# Substitutions in a minibinder against a Chloroflexota response regulator

Our target was a response regulator transcription factor from a Chloroflexota bacterium.

Target sequence: MVIVPRLFEGPLHAESPRALMVGQYPLVLAALARLVSGPPLNMTVELSTRSDEAIQRVTDEGHELLFCDLRSPPMTGVELATRLTLSSSPTRVVLLADEEDAPLLVAALDCGAAGFFTREASANEFVEGVQAVIAGHCAIGRSLVRLALGRLAGHQPAGGGLYERLSVAERGIFALVGEAQSTREIAAARGISPKTVRNHLGSIYRKLEVRNRSEAIKWSIRMGHQSQAMGPFPISPQAGGG

Starting binder: SQKELHIKIVGKFLKENKEEIKDENGKIDFKKLVKYVSENVDPLSLAAYLIRFLFYFKGKEELIDEYLDYAIKLLKQ

Backbone model:
Amino acid sequence: MVIVPRLFEGPLHAESPRALMVGQYPLVLAALARLVSGPPLNMTVELSTRSDEAIQRVTDEGHELLFCDLRSPPMTGVELATRLTLSSSPTRVVLLADEEDAPLLVAALDCGAAGFFTREASANEFVEGVQAVIAGHCAIGRSLVRLALGRLAGHQPAGGGLYERLSVAERGIFALVGEAQSTREIAAARGISPKTVRNHLGSIYRKLEVRNRSEAIKWSIRMGHQSQAMGPFPISPQAGGG
Amino acid sequence: SQKELHIKIVGKFLKENKEEIKDENGKIDFKKLVKYVSENVDPLSLAAYLIRFLFYFKGKEELIDEYLDYAIKLLKQ
Repeated sequence: MVIVPRLFEGPLHAESPRALMVGQYPLVLAALARLVSGPPLNMTVELSTRSDEAIQRVTDEGHELLFCDLRSPPMTGVELATRLTLSSSPTRVVLLADEEDAPLLVAALDCGAAGFFTREASANEFVEGVQAVIAGHCAIGRSLVRLALGRLAGHQPAGGGLYERLSVAERGIFALVGEAQSTREIAAARGISPKTVRNHLGSIYRKLEVRNRSEAIKWSIRMGHQSQAMGPFPISPQAGGG
Repeated sequence: SQKELHIKIVGKFLKENKEEIKDENGKIDFKKLVKYVSENVDPLSLAAYLIRFLFYFKGKEELIDEYLDYAIKLLKQ
């Protein structure tokens, strides 16, 4: 028997944790809100169809949880979780996706979110997972666990190993592309010329086998290379490279 | 810290289950570990920690035994 681990500093203290739910479809949001507002979770839930306001709202209003669909234009749920993690927000993110997008959630398991589910999860599984998040743990739906383990059990790495072909400098520039920074912004951030950035981008596109910036951004999101918030320990080969 | 807690949790799991996941040389076998986790781990929160660990060490499997040695030192208070 293994002790259930804590991911955050401990249980939420409020008996009725406050949550923001972000998604495209008000009827789906209302149904999910009803599920978590009742026993045993008894949450106080606010709804939004606007992902672009979510970070500011949780920052200003102090929601303990953010439930977010993976596809929640204009921002993805992974982008929201990544930004909250980078800003050291105490808000715990629970990501939801349709089953067809389960591979995208698996690719983003290190984004800093506390929960990961497809909408095919049973109500009981979802409630148990949210209880674990409230208690300070991370929860992944059983279907996602099976998919993740299947990928590990002898399949090629996500992206066919193409990311490993990038140099340290290229990985740094590629991360900024994933954050939607322009060539000029990347040049300023890296202290190099815009011409040098364009040369690096050409090499990155070639090595990743993508045609353009738009494909590189989609590749980055799919592969989860925007954030490594849950990096584990002092002996990582990449820890010294920053 | 959260990193130390993560290491202690995974390290405890590896230590307690080493007989099931080691190769003939006594080193942790990544394939056996993946199979063992898929068959034996039920709490959603523990699976989350183990999945993150497994994805991190894919392609770096030789470092897992060093990780366990470090984790054991952390588990001793």

Nothing here was measured; every structure and effect was predicted.

## Helix 1 and the loop after helix 3

Round 1 tried L5R, where the binder's Leu5 only grazed target Arg6. The predicted change in binding was a decrease. The variant could not be placed reliably, perhaps because it brought two positive charges together.

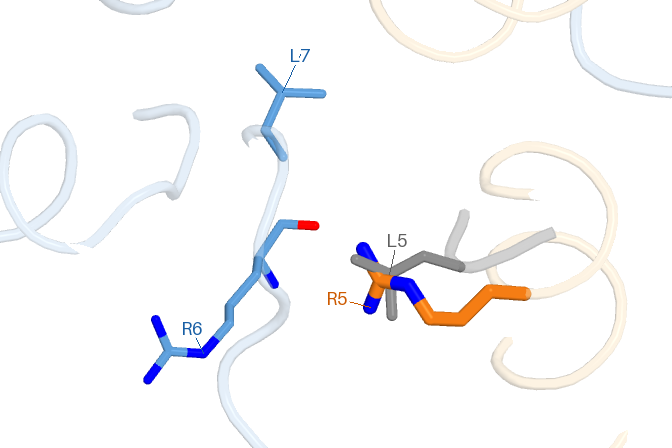
L5R overlaid on the earlier pose near Arg6 and Leu7, with the old side chain gray, the new one orange and target residues blue. In every panel, a dashed line is a polar contact in that particular model; the text counts only contacts that most of the models share.

Round 2 tried I9V+K58N. Ile9 rested on target Pro5, and Lys58 hydrogen-bonded to the backbone of target Leu152. Following these substitutions, predicted binding was reduced. The pose became uncertain; either shorter side chain may have fallen short of its partner.

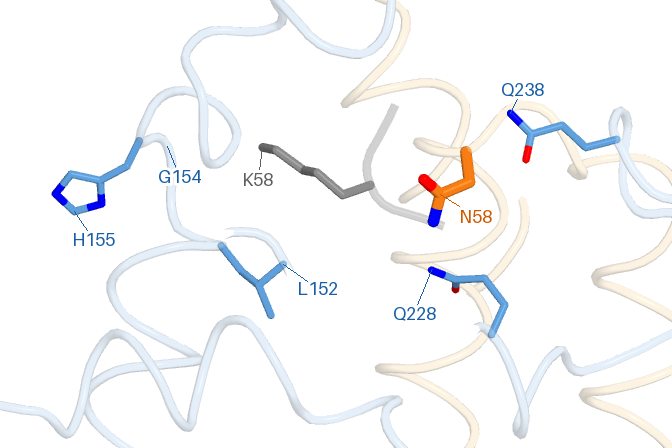
K58N overlaid on the earlier pose near target Leu152, Gly154 and His155.

## Around helix 3 and the target's N-terminus

Round 3 brought L44M, at the start of helix 3, where Leu44 touched target Ala139. What it did, basically, was boost predicted binding. Met44 also reached target Phe117, Glu125, Gly129 and Ile140, probably because a long, flexible side chain could follow that surface. This became the best design so far.

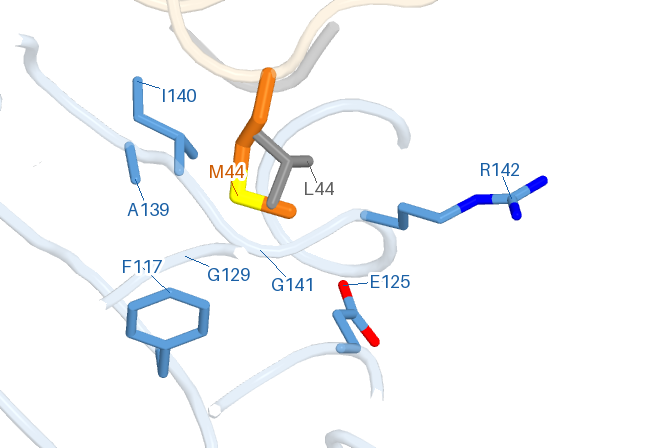
L44M with target Phe117, Glu125, Ala139 and Ile140.

Round 4 added K12W+P43S, replacing residues with no consistent target contact. Here, predicted binding improved greatly. Trp12 lay against target Val2, Ile3 and Pro5, while Ser43 made no lasting contact. The pose shifted, bringing binder Phe13 onto target Val2 and Gln2 into a hydrogen bond with the target's Gly136 backbone.

Covering that hydrophobic stretch with a broad ring plausibly helped, but removing the proline may also have mattered. Both were carried forward in the new best design so far.

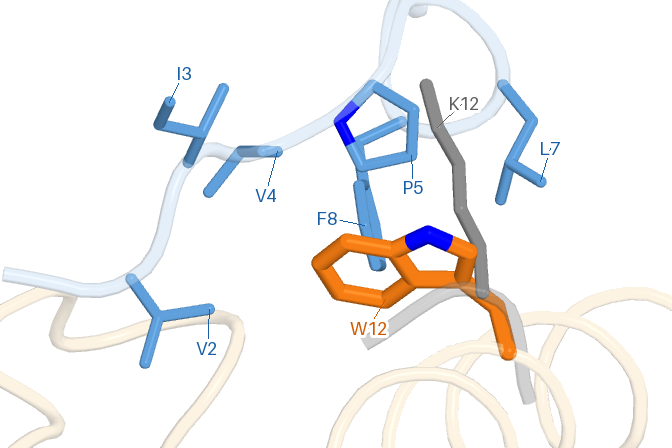
K12W with target Val2, Ile3 and Pro5.

## The face toward Leu152 and His137

Round 5 tried A47L+L54M in helix 3, where Ala47 met target Val145 and Leu54 met target Leu152. The prediction showed essentially no change in binding. Both replacements kept those partners, suggesting tolerance for other hydrophobic shapes. Neither was kept.

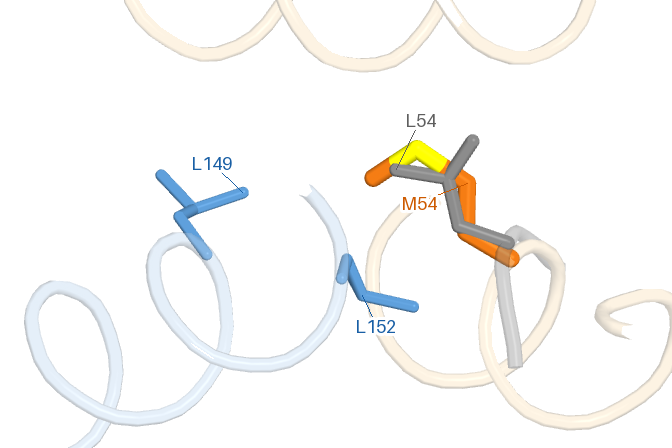
L54M with target Leu149 and Leu152.

Round 6 tested K58V, at the lysine bonded to the target's Leu152 backbone. Following it, predicted binding was sharply reduced, and no dependable pose emerged. Valine's side chain cannot donate a hydrogen bond, which may explain the loss.

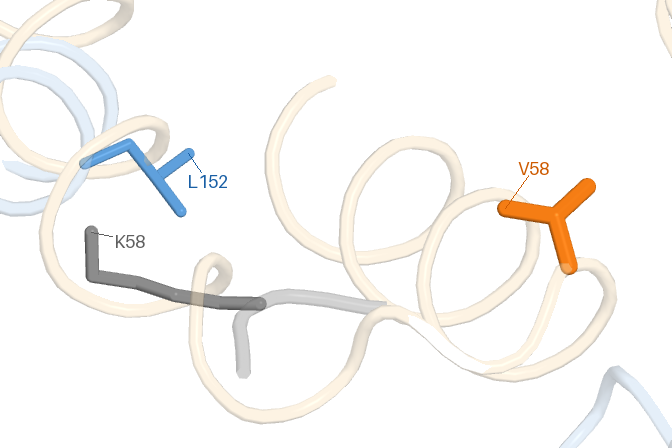
K58V overlaid on the earlier pose beside target Leu152.

Round 7 replaced the same lysine through K58Y. What this did was cut predicted binding severely, again leaving the pose uncertain. Tyrosine and asparagine can both donate hydrogen bonds, so the site probably needed lysine's flexible reach or its charge.

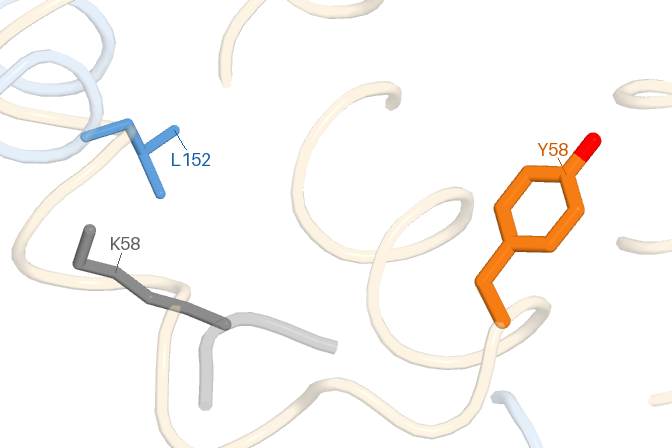
K58Y overlaid on the earlier pose beside target Leu152.

Round 8 tried S45I in helix 3, where Ser45 hydrogen-bonded to the backbone of target Cys138. As for predicted binding, it was largely unaffected. Ile45 leaned on target Ala132 and His137 instead, apparently an even trade of a polar bond for packing. Serine stayed.

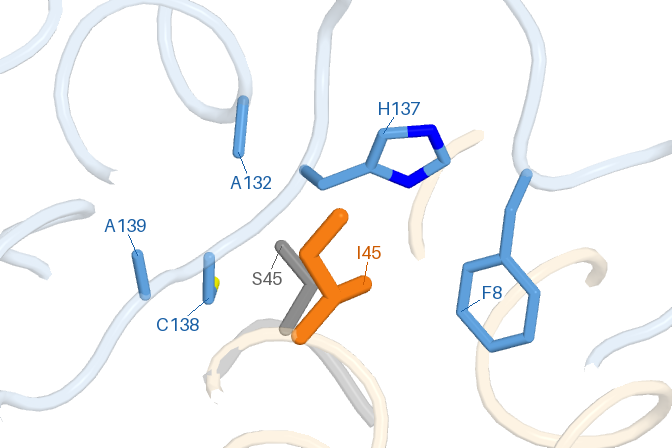
S45I with target Ala132, His137 and Cys138.

Round 9 combined S45I+L54M, at the contacts with target Cys138 and Leu152. The computed change in binding was negligible. Ile45 again met Ala132 and His137, and Met54 held Leu152, though binder Gln2 lost its bond to Gly136. Both sites seemed permissive, and the pair was set aside.

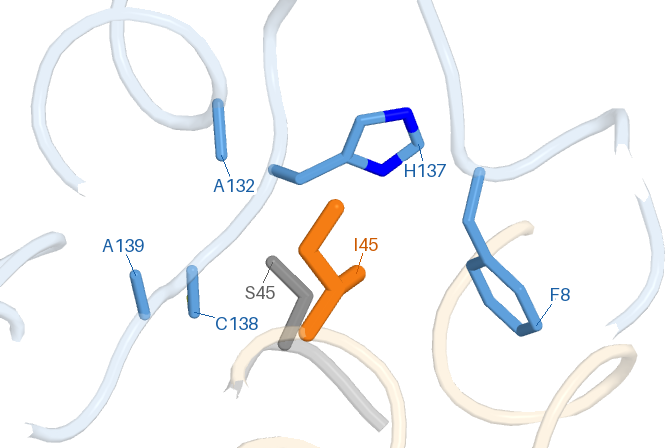
S45I, from the paired variant, with target Ala132, His137 and Cys138.

## Contacts with the target's two ends

Round 10 tried N40D+F57Y. Asn40, in helix 2, shared a backbone hydrogen bond with target Val2; Phe57, in helix 3, sat against target Phe233 and Ile235. Following the pair, predicted binding was weakened. Asp40 lost contact, and Tyr57 merely brushed target Pro232 and Pro234. Either the new charge or a hydroxyl in a hydrophobic patch could have been responsible.

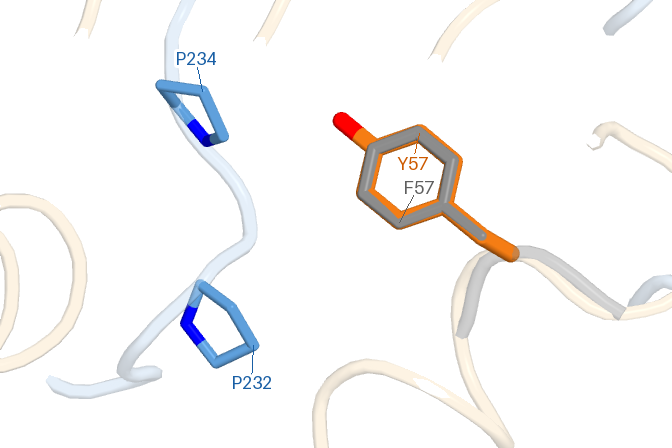
F57Y near target Pro232 and Pro234, with the old binder overlaid on the new pose.

Round 11 tried V10H+F13M in helix 1. Val10 had no regular target partner, while Phe13 touched target Val2. What these did was lower predicted binding substantially. Neither new residue engaged the target, the pose moved, and Trp12 lost target Pro5. The aromatic ring may have braced this region, though His10 could also have disturbed it.

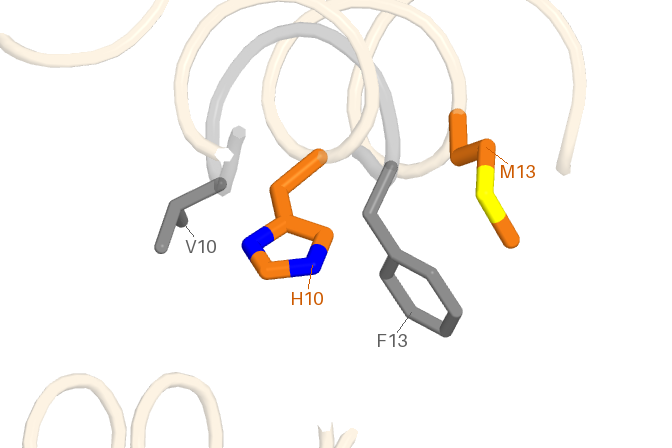
V10H+F13M, with the old binder overlaid on the new pose and no target residue near enough to draw.

Round 12 tried M44S+Y67L. Met44 now lay along target Glu125, Glu128, Ile140 and Arg142, and Tyr67, in helix 4, touched target Phe233. With this pair, predicted binding suffered badly. Ser44 only skimmed the surface, whereas Leu67 retained Phe233 and added Ile235. That pointed toward lost reach at position 44, consistent with round 3, without clearing Y67L.

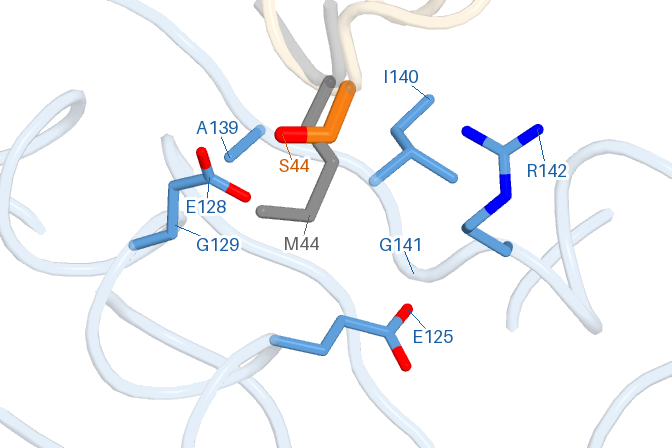
M44S with target Glu125, Glu128, Ile140 and Arg142.

## The binder's aromatic and aliphatic contacts

Round 13 tested F55M in helix 3, where Phe55 touched target Val106, Leu109, Ala148 and Leu152. The expected change in binding was close to none, although Met55 kept only Leu109. The contacts did not explain that tolerance, and phenylalanine remained.

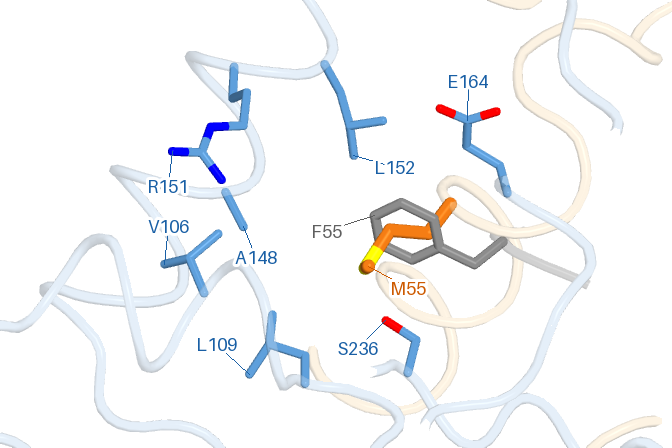
F55M with target Val106, Leu109, Ala148 and Leu152.

Round 14 tried H6Y in helix 1, where His6 nestled against target Pro232 and Phe233. Following it, predicted binding fell steeply. Tyr6 found no stable partner, the pose shifted, and binder Tyr49 lost target His137. The larger ring probably did not fit.

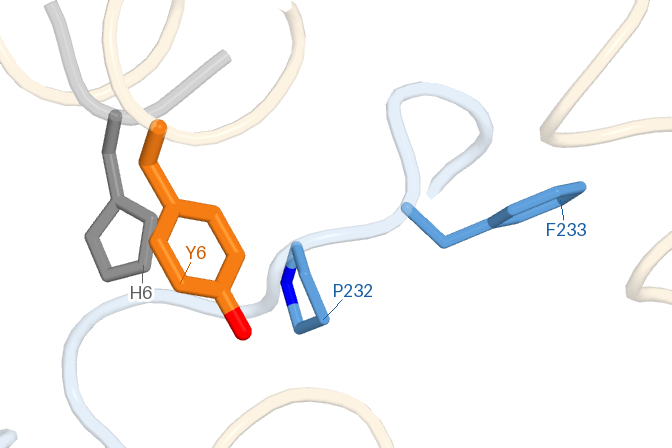
H6Y with target Pro232 and Phe233.

Round 15 tested F13L, at the ring touching target Val2. What it did, basically, was reduce predicted binding by a wide margin. Leu13 lost that contact, the binder moved, and Trp12 again left target Pro5. Together with round 11, this suggested that hydrophobicity alone was insufficient and that phenylalanine's size or flat shape mattered.

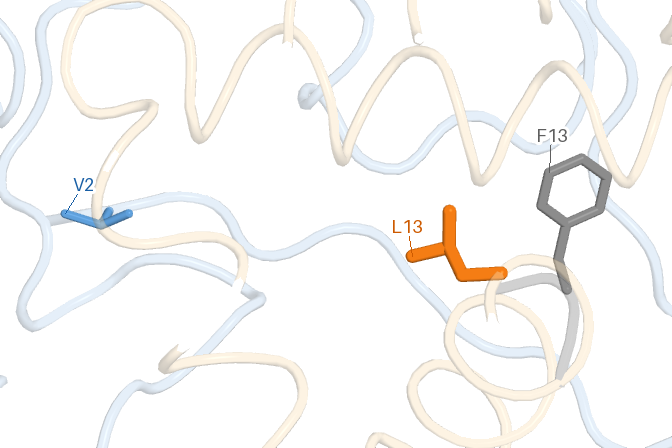
F13L with target Val2.

## Helix 2 and the following loop

Round 16 tried V34I, where Val34 contacted target Leu152 and Ala153. On this substitution, predicted binding barely moved. Ile34 kept the same partners, so its extra carbon apparently added little. Valine was retained.

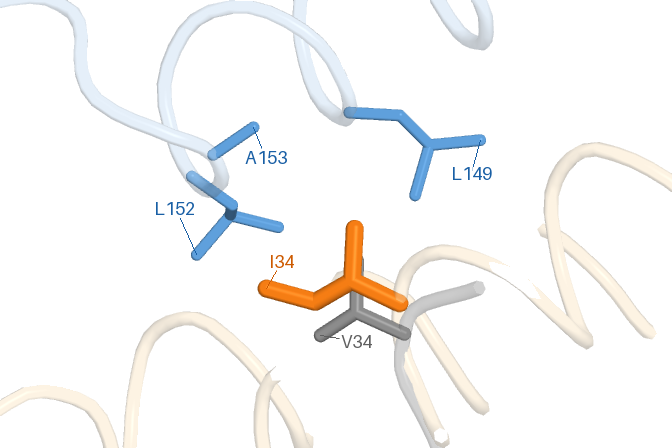
V34I with target Leu149, Leu152 and Ala153.

Round 17 tried Y36H+D42P. Tyr36 lightly touched target Val2, and Asp42 held target Arg142 through a salt bridge and a backbone hydrogen bond. The predicted change in binding was a decrease. His36 made no persistent contact, and Pro42 scarcely reached Arg142. Losing the charge pair was the likelier cause, though neither substitution was tested alone.

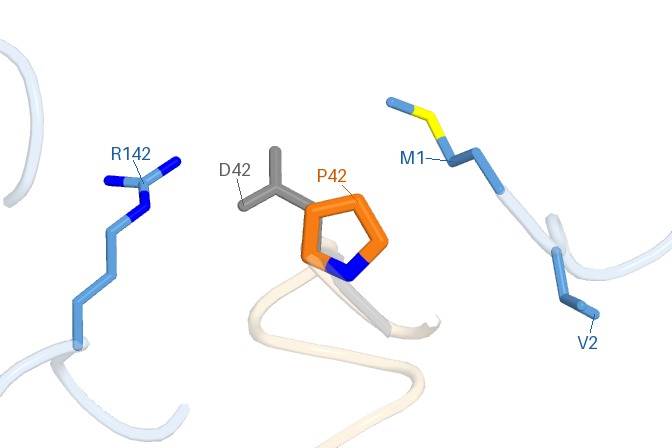
D42P with target Met1, Val2 and Arg142.

## What this target wants

The best design overall came from round 4 and carried K12W+P43S+L44M. Its interface was modelled with confidence, and its predicted binding was far better than the starting binder's.

Final binder: SQKELHIKIVGWFLKENKEEIKDENGKIDFKKLVKYVSENVDSMSLAAYLIRFLFYFKGKEELIDEYLDYAIKLLKQ

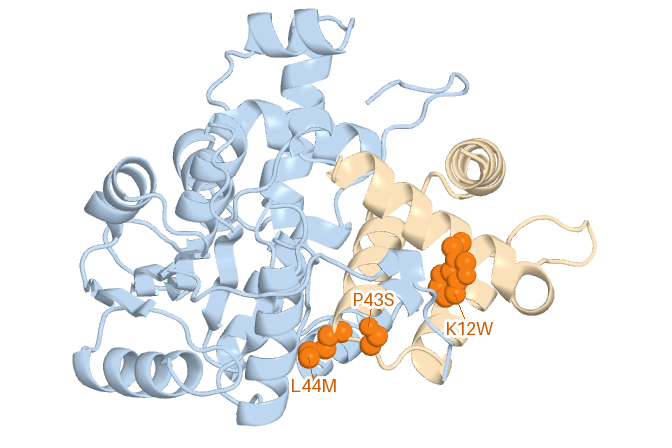
The final complex, with the target pale blue, the binder pale orange and the side chains changed from the start as orange spheres.

The predictions favored aromatic cover for the target's N-terminus, from binder Trp12 and Phe13, and a long, flexible Met44 beside target Ile140. They favored His6 against target Pro232 and Phe233, and Lys58 reaching the target's Leu152 backbone. With less certainty, since these changed only in pairs, they supported keeping Asp42 opposite target Arg142 and Phe57 against target Phe233.

Binder positions 34, 47, 54 and 55 met the target's hydrophobic surface around Val145 and Leu152 and accepted the other nonpolar residues tried, without gain. Position 45 took serine or isoleucine. The predictions argued against replacing Lys58, putting nonaromatic residues at 13, enlarging His6 to tyrosine, placing arginine at 5 and, probably, shortening Met44.